Side-chain changes in a minibinder against Armadillo segment polarity protein

The target is the Armadillo segment polarity protein of Strongyloidea, possibly a single domain of it: MFLCKTHKLLIFFISENNAIIRLINAYNRQDCSTIFVQEQIVTVLSRLAARRYEEALVSQGAVPMLLEMLTVTDTQHSDYCRRIRYKAAVCIGTLAATGVGLKALYVNQGNSGVYVTPKTIQSCCRRNL

The starting design is a minibinder of 64 residues: DDDDDLIKILKILIEFREALLEEVEEEEDEDDEEEIEELREAIRPLRIKLRQAIRRRRRRRRRQ

Modelled complex:
Amino acid sequence: MFLCKTHKLLIFFISENNAIIRLINAYNRQDCSTIFVQEQIVTVLSRLAARRYEEALVSQGAVPMLLEMLTVTDTQHSDYCRRIRYKAAVCIGTLAATGVGLKALYVNQGNSGVYVTPKTIQSCCRRNL
Amino acid sequence: DDDDDLIKILKILIEFREALLEEVEEEEDEDDEEEIEELREAIRPLRIKLRQAIRRRRRRRRRQ
Repeated sequence: MFLCKTHKLLIFFISENNAIIRLINAYNRQDCSTIFVQEQIVTVLSRLAARRYEEALVSQGAVPMLLEMLTVTDTQHSDYCRRIRYKAAVCIGTLAATGVGLKALYVNQGNSGVYVTPKTIQSCCRRNL
Repeated sequence: DDDDDLIKILKILIEFREALLEEVEEEEDEDDEEEIEELREAIRPLRIKLRQAIRRRRRRRRRQ
């Protein structure tokens, strides 16, 4: 084990502790997945995508969850849901600009095959519904 | 029991934000100041929620 500071704590957390898988599992547990927690999860995933962790996001299974978040609704928490949909769309857009992310998006939308365009994502964000 | 799972996820979220903050701060990029502030501001409400969940779990366990 290196004691040198140059090791990346985030890389270790993701690769050794399966931290993204843990977030996905938490999202799928409905009894703890409040709308606040969902927004926090998508915000972290968005930051990871923006910082070049798209391969880890794809390999640990984040794409299906992000696709579900595109359509989240709750009339009692509409502002939260609007922000979640927006952040998921931005995150998906970032992933779609990469080869690994685009491939994963096609695979996870295989029954329809129509969702992977920037225009579709932008329309979802603009509706903010 | 439900608080147990919430506590676990809140801890993971805080760890992610702290690890992200460390990575961004080590880069010393001038354009990262807004990202650093956003990360710091997001940690505080997570810690508040975590503390509340821990207190709820203690109260529930004492009643049962």

The site is mostly helical. Target residues F13, L23, V37, I41, V44 and L48 form a nonpolar surface, bordered by R29, D31 and C32 at one end and by R47, R51 and Y53 at the other. The binder's first helix lies along this surface, while its second meets target F36, Q40, R47 and R51. All structures and outcomes described here come from computation, and none is measured.

1. The first round applies R17N to the starting design, and predicted binding is greatly improved. In the first helix, binder R17 hydrogen-bonds to target Q40 and rests against V44, whereas asparagine only grazes V44. Binder E22 also loses its packing against target L9. Lost contacts do not explain a gain, but removing a long, positive side chain near target R47 may relieve repulsion or crowding. R17N is carried forward.

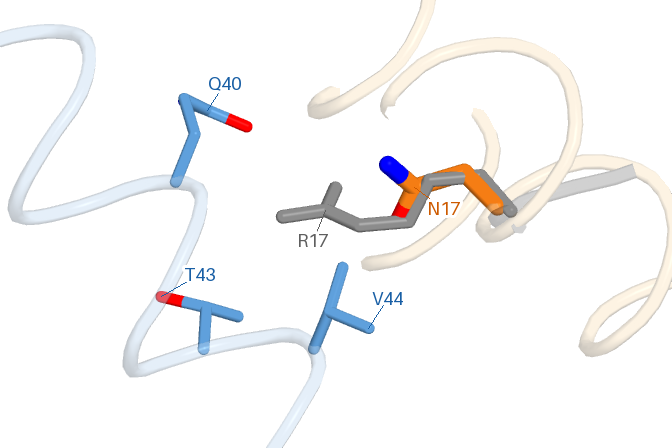
R17N beside target Q40, T43 and V44, with the old side chain in gray, the new one in orange and target residues in blue. Throughout, dashed lines are the polar contacts of just the one model drawn; the discussion ignores those that don't recur across predictions.

2. With L13P and F16V made together on the best design so far, computed binding goes down sharply. Binder L13 lies against target L23, Q40 and I41, but proline reaches only L23. Binder F16 fills a broad pocket that includes target F13, I14, L23, V44 and L48, of which valine retains just L23 and V44. An underfilled pocket and a helix distorted by proline are both plausible causes, and this round cannot separate them.

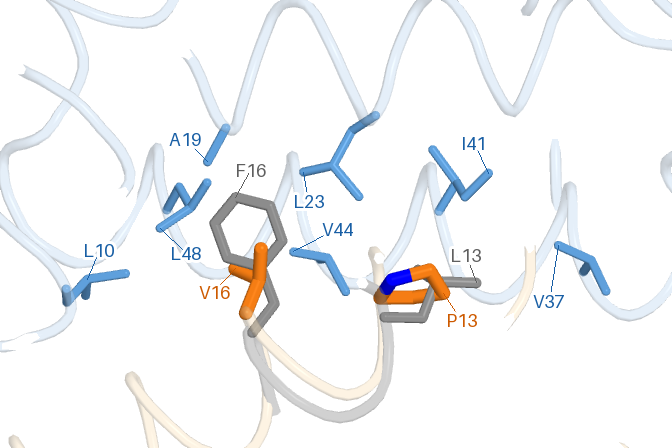
L13P and F16V among target residues including L23, I41, V44 and L48.

3. The change L39Y, in the second helix, leaves predicted binding about the same. Tyrosine lies against target R47 as leucine does, although binder E35 loses its salt bridge to that arginine. Either uncharged side chain appears able to cover the arginine's hydrocarbon stem. The design keeps L39.

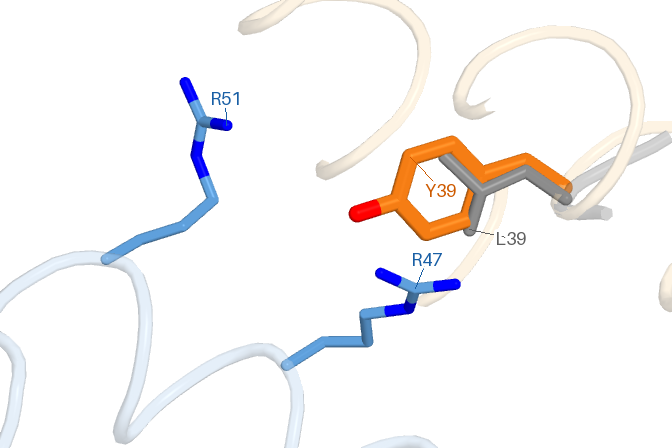
L39Y next to target R47 and R51.

4. A42Y is computed to be strongly unfavorable. Binder A42 scarcely reaches target Q40, while tyrosine hydrogen-bonds to Q40 and presses against T43. The salt bridge from binder E35 to target R47 disappears, but the same loss is tolerated in round 3. The ring may simply be too bulky here despite its added contacts, and it is not kept.

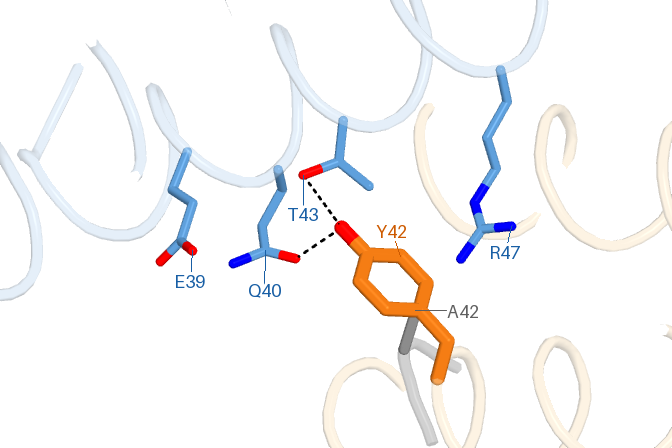
A42Y with target E39, Q40, T43 and R47.

5. F16D is expected to reduce affinity greatly. The phenylalanine ring is surrounded by nonpolar target residues, among them F13, L23, V44 and L48, and with aspartate in its place the binder cannot be positioned reliably. The likely reason is that a short, charged group neither fills this pocket nor finds a partner to compensate for leaving water. F16 stays.

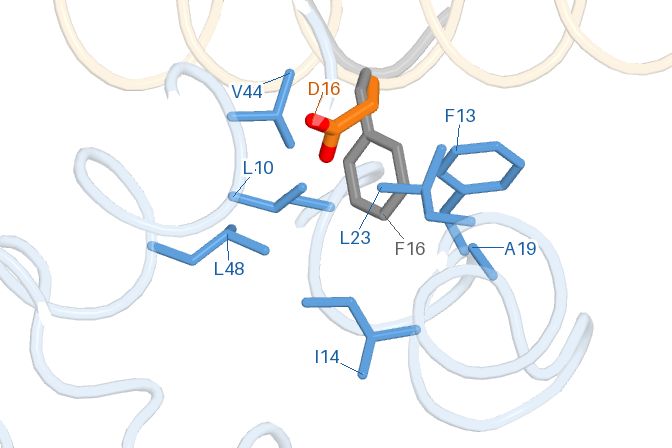
F16D superimposed on the earlier design's pose, near target F13, L23, V44 and L48.

6. Predicted binding is reduced by D5L. Near the start of the first helix, binder D5 forms a salt bridge with target R29 and touches C32, though it also sits near the negative D31. Leucine contacts R29 and C32 without any charge pairing. The salt bridge seems to be worth more than relief from the like charge, and the change is dropped.

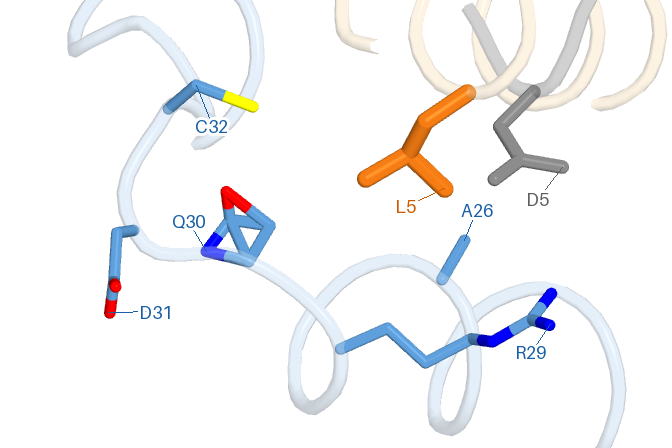
D5L beside target R29, D31 and C32.

7. When E38F is introduced in the second helix, computed binding goes down. A salt bridge to target R47 gives way to a ring lying against T43 and R47, and binder L39 loses its own contact with R47. The cost could come from the missing charge, the displaced leucine contact or both. E38 is retained.

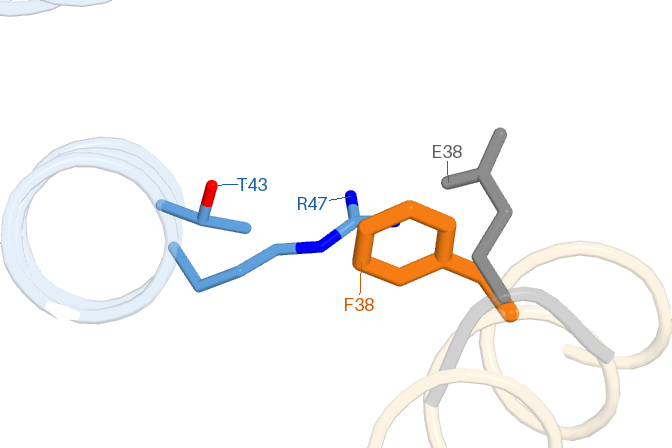
E38F with target T43 and R47.

8. The change E23V is computed to be unfavorable. Binder E23 lies along target R51, forms a salt bridge with it and hydrogen-bonds to Y53. Valine instead touches target T6 and H7, while binder L20 loses contact with target L10. Nonpolar packing appears to be a poor substitute for the polar interactions at this end of the site, so E23 remains.

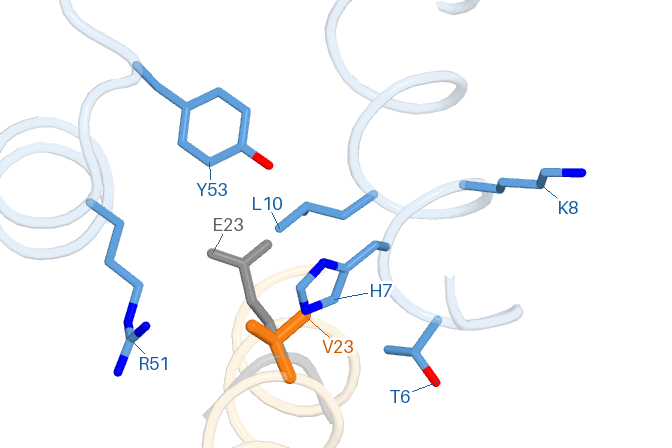
E23V near target T6, H7, R51 and Y53.

9. Together, D2P and L46K are expected to reduce affinity substantially. Binder D2 sits near the like-charged target D31, whereas proline makes no lasting contact. Binder L46 rests on target F36 and Q40; lysine keeps the Q40 contact and adds a hydrogen bond to it, but leaves F36. Losing nonpolar cover of that ring is a plausible cause, although neither change is tested alone. Both are discarded.

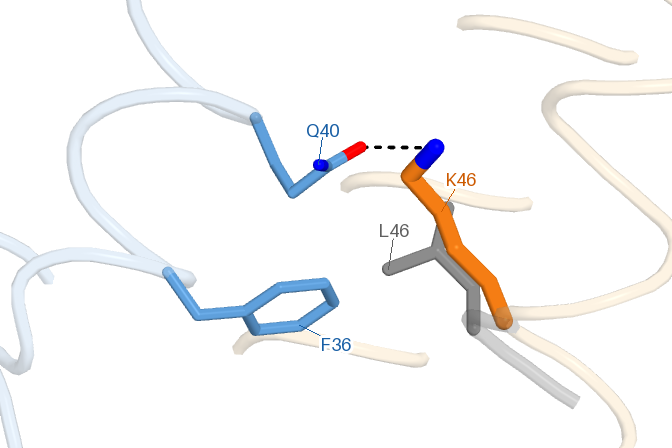
L46K next to target F36 and Q40.

10. This round combines D5L with A19S, and predicted binding is reduced. Leucine again gives up the salt bridge to target R29, now touching only C32. Binder A19 contacts target L9 and L10, while serine keeps only L10. Since D5L is unfavorable alone, it may account for the result, leaving the effect of serine uncertain. Neither is kept.

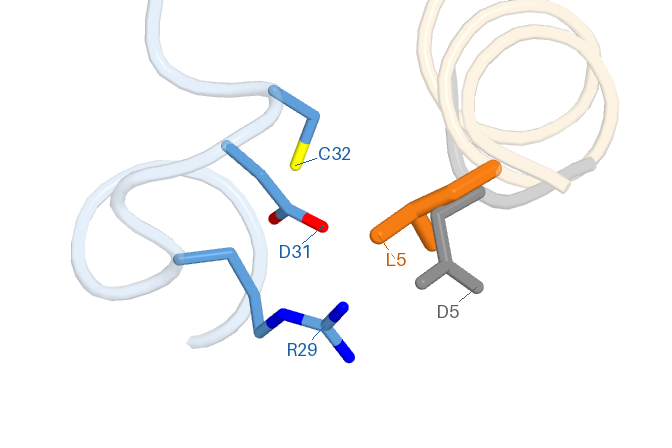
D5L with target R29, D31 and C32.

11. After L20P and P45F, computed binding goes down steeply. In the best design so far, binder L20 contacts target L10 and R47, and binder P45 meets target F36. The variant has no dependable modelled placement, so its contacts cannot be interpreted. Proline may break the first helix, but the larger residue at position 45 could also contribute. The pair is set aside.

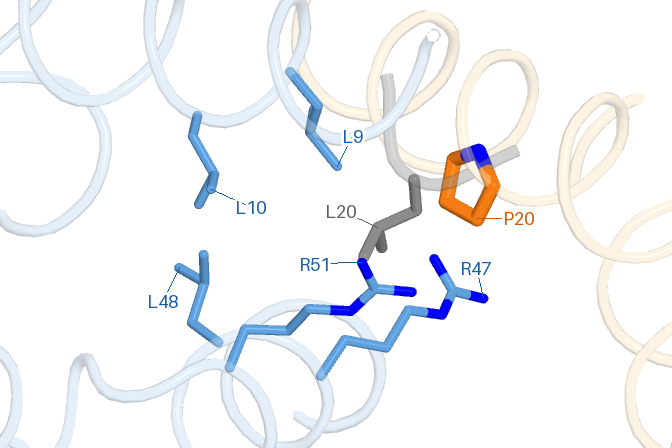
L20P among target L9, L10, R47, L48 and R51.

12. L39K is computed to be highly unfavorable. Binder L39 lies against target R47, and the lysine variant yields no trustworthy arrangement of the complex. Because the larger tyrosine is tolerated here, size is an unlikely explanation. Repulsion between lysine and the arginine fits both results better, and leucine stays.

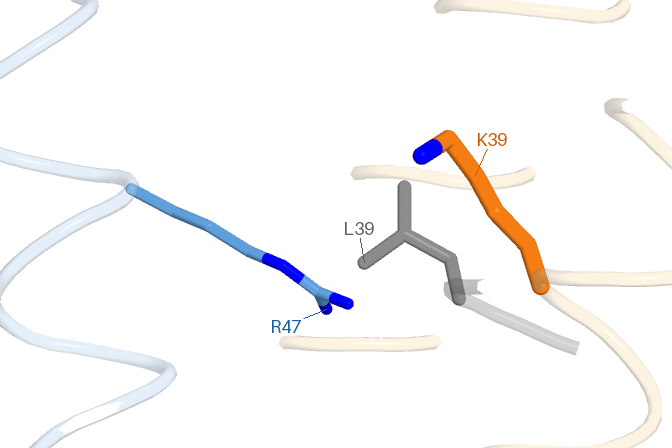
L39K beside target R47.

13. With E22L, predicted binding is essentially unchanged. Binder E22 only brushes target L9, while leucine settles against T6, and binder E23 gains a hydrogen bond to target H7. These peripheral contacts seem to add little, and the change is not adopted.

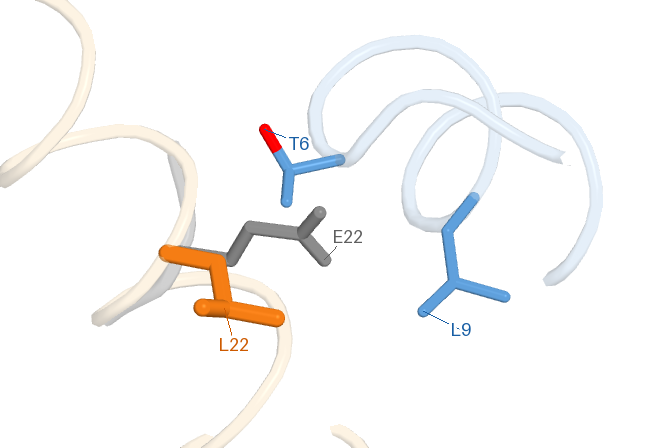
E22L near target T6 and L9.

14. N17Q is computed to be roughly neutral. Where asparagine hardly meets target V44, the longer glutamine packs against it and hydrogen-bonds to R47. Binder E35 and E38, however, both lose their salt bridges to R47, so gains and losses may cancel. Either neutral amide appears to suit this position, and N17 is retained.

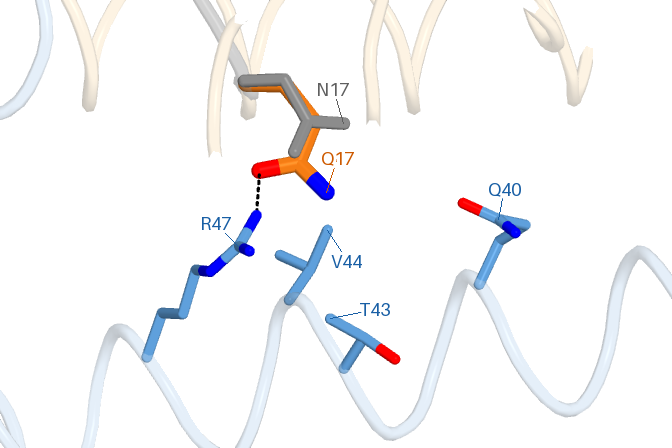
N17Q with target Q40, T43, V44 and R47.

15. E23M and E26Y are made together, and predicted binding is greatly reduced. Methionine touches target H7, L10 and R51 but lacks the glutamate's salt bridge to R51 and hydrogen bond to Y53. Tyrosine reaches target C4 from a position that had no stable contact. Binder F16, A19 and L20 all lose contact with target L10. The result agrees with round 8 on the value of E23, though E26Y may share responsibility, and neither change is kept.

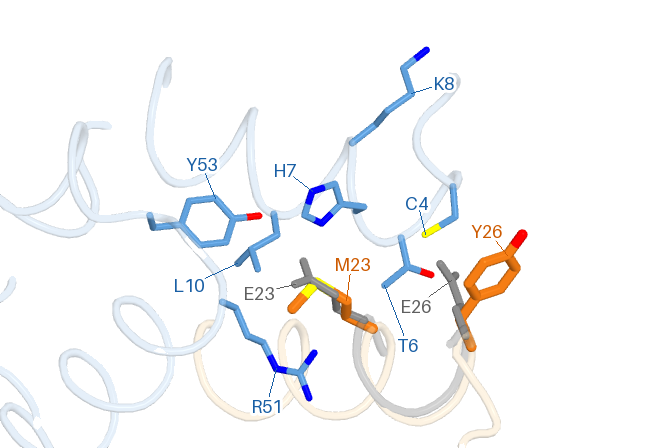
E23M and E26Y near target C4, H7, L10, R51 and Y53.

16. The change I12L is expected to enhance affinity. Both isomers contact target F13, R22 and L23, while farther along the helix binder E23 gains packing and a hydrogen bond with target H7. That hydrogen bond brings no clear benefit in round 13, so the contacts explain little. Leucine may fit the surface better or favor the helix more than the beta-branched isoleucine does. I12L joins R17N in the best design so far.

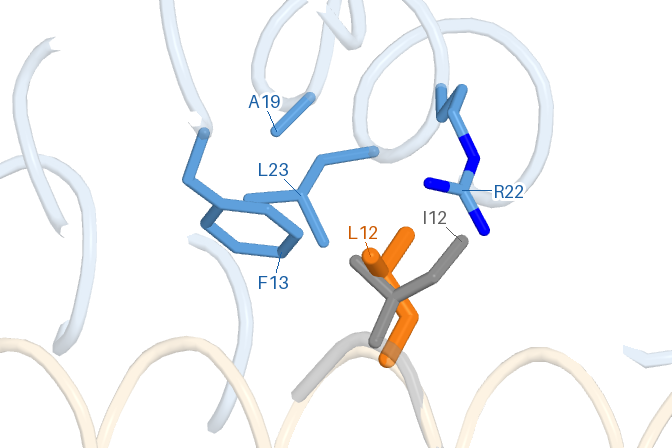
I12L among target F13, A19, R22 and L23.

17. With D5E and A42D, computed binding goes up. Glutamate at position 5 preserves the salt bridge to target R29 and the contact with C32, and now packs against R29 and D31 as well. Aspartate at position 42 replaces a marginal contact with target Q40 by a salt bridge to R47. Among other shifts, binder N17 gains a hydrogen bond to target R47, binder I9 reaches target C32, and binder D2 no longer lies near target D31. Better charge pairing may underlie the gain, but neither change can be credited alone. Both are carried forward.

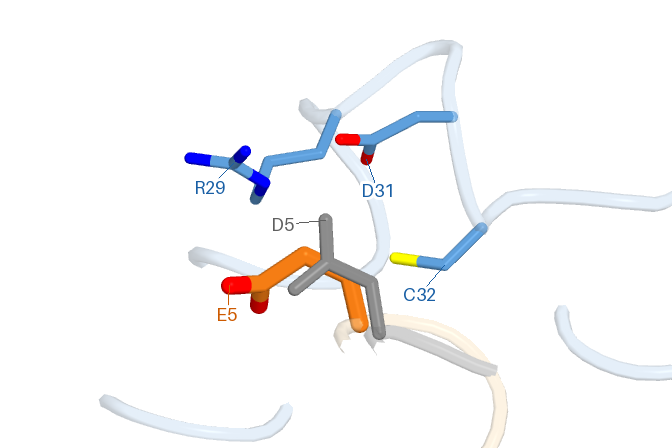
D5E beside target R29, D31 and C32.

The best design overall carries D5E, I12L, R17N and A42D. Its interface is modelled with confidence, and its predicted binding is greatly improved over the start.

Its sequence is: DDDDELIKILKLLIEFNEALLEEVEEEEDEDDEEEIEELREDIRPLRIKLRQAIRRRRRRRRRQ

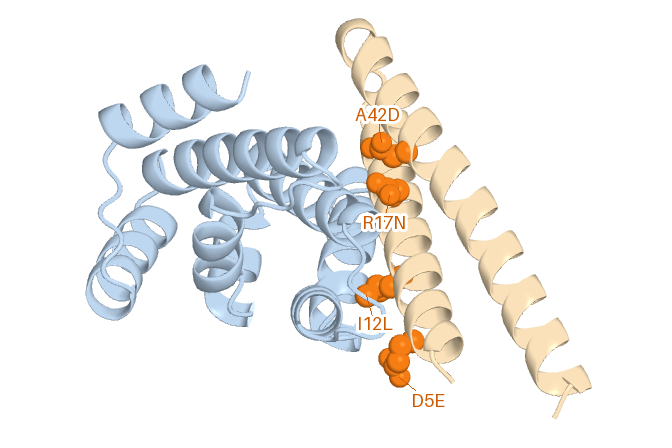
The final complex, with the target in pale blue, the binder in pale orange and the side chains that differ from the start as orange spheres.

Against this target, the predictions favor an unbroken first helix with a nonpolar face. Binder I9, L12, L13, F16 and L20 carry that face, with a large aromatic ring at position 16 and leucine preferred to isoleucine at 12. Beside it, position 17 is better served by a neutral amide than by arginine. On the second helix, an uncharged leucine or tyrosine at 39 lies against target R47, while binder P45, L46 and K49 cover target F36.

Around this core, the predictions favor acidic side chains facing the target's arginines: binder position 5 toward R29, positions 38 and 42 near R47, and positions 23, 27 and 35 toward R51. They disfavor nonpolar replacements at 5, 23 and 38, a charge in the pocket at 16, lysine at 39 and a bulky ring at 42. Proline within the first helix and lysine at 46 also appear best avoided, although that evidence comes only from paired changes. Added contacts do not by themselves improve predicted binding, particularly when they displace a salt bridge.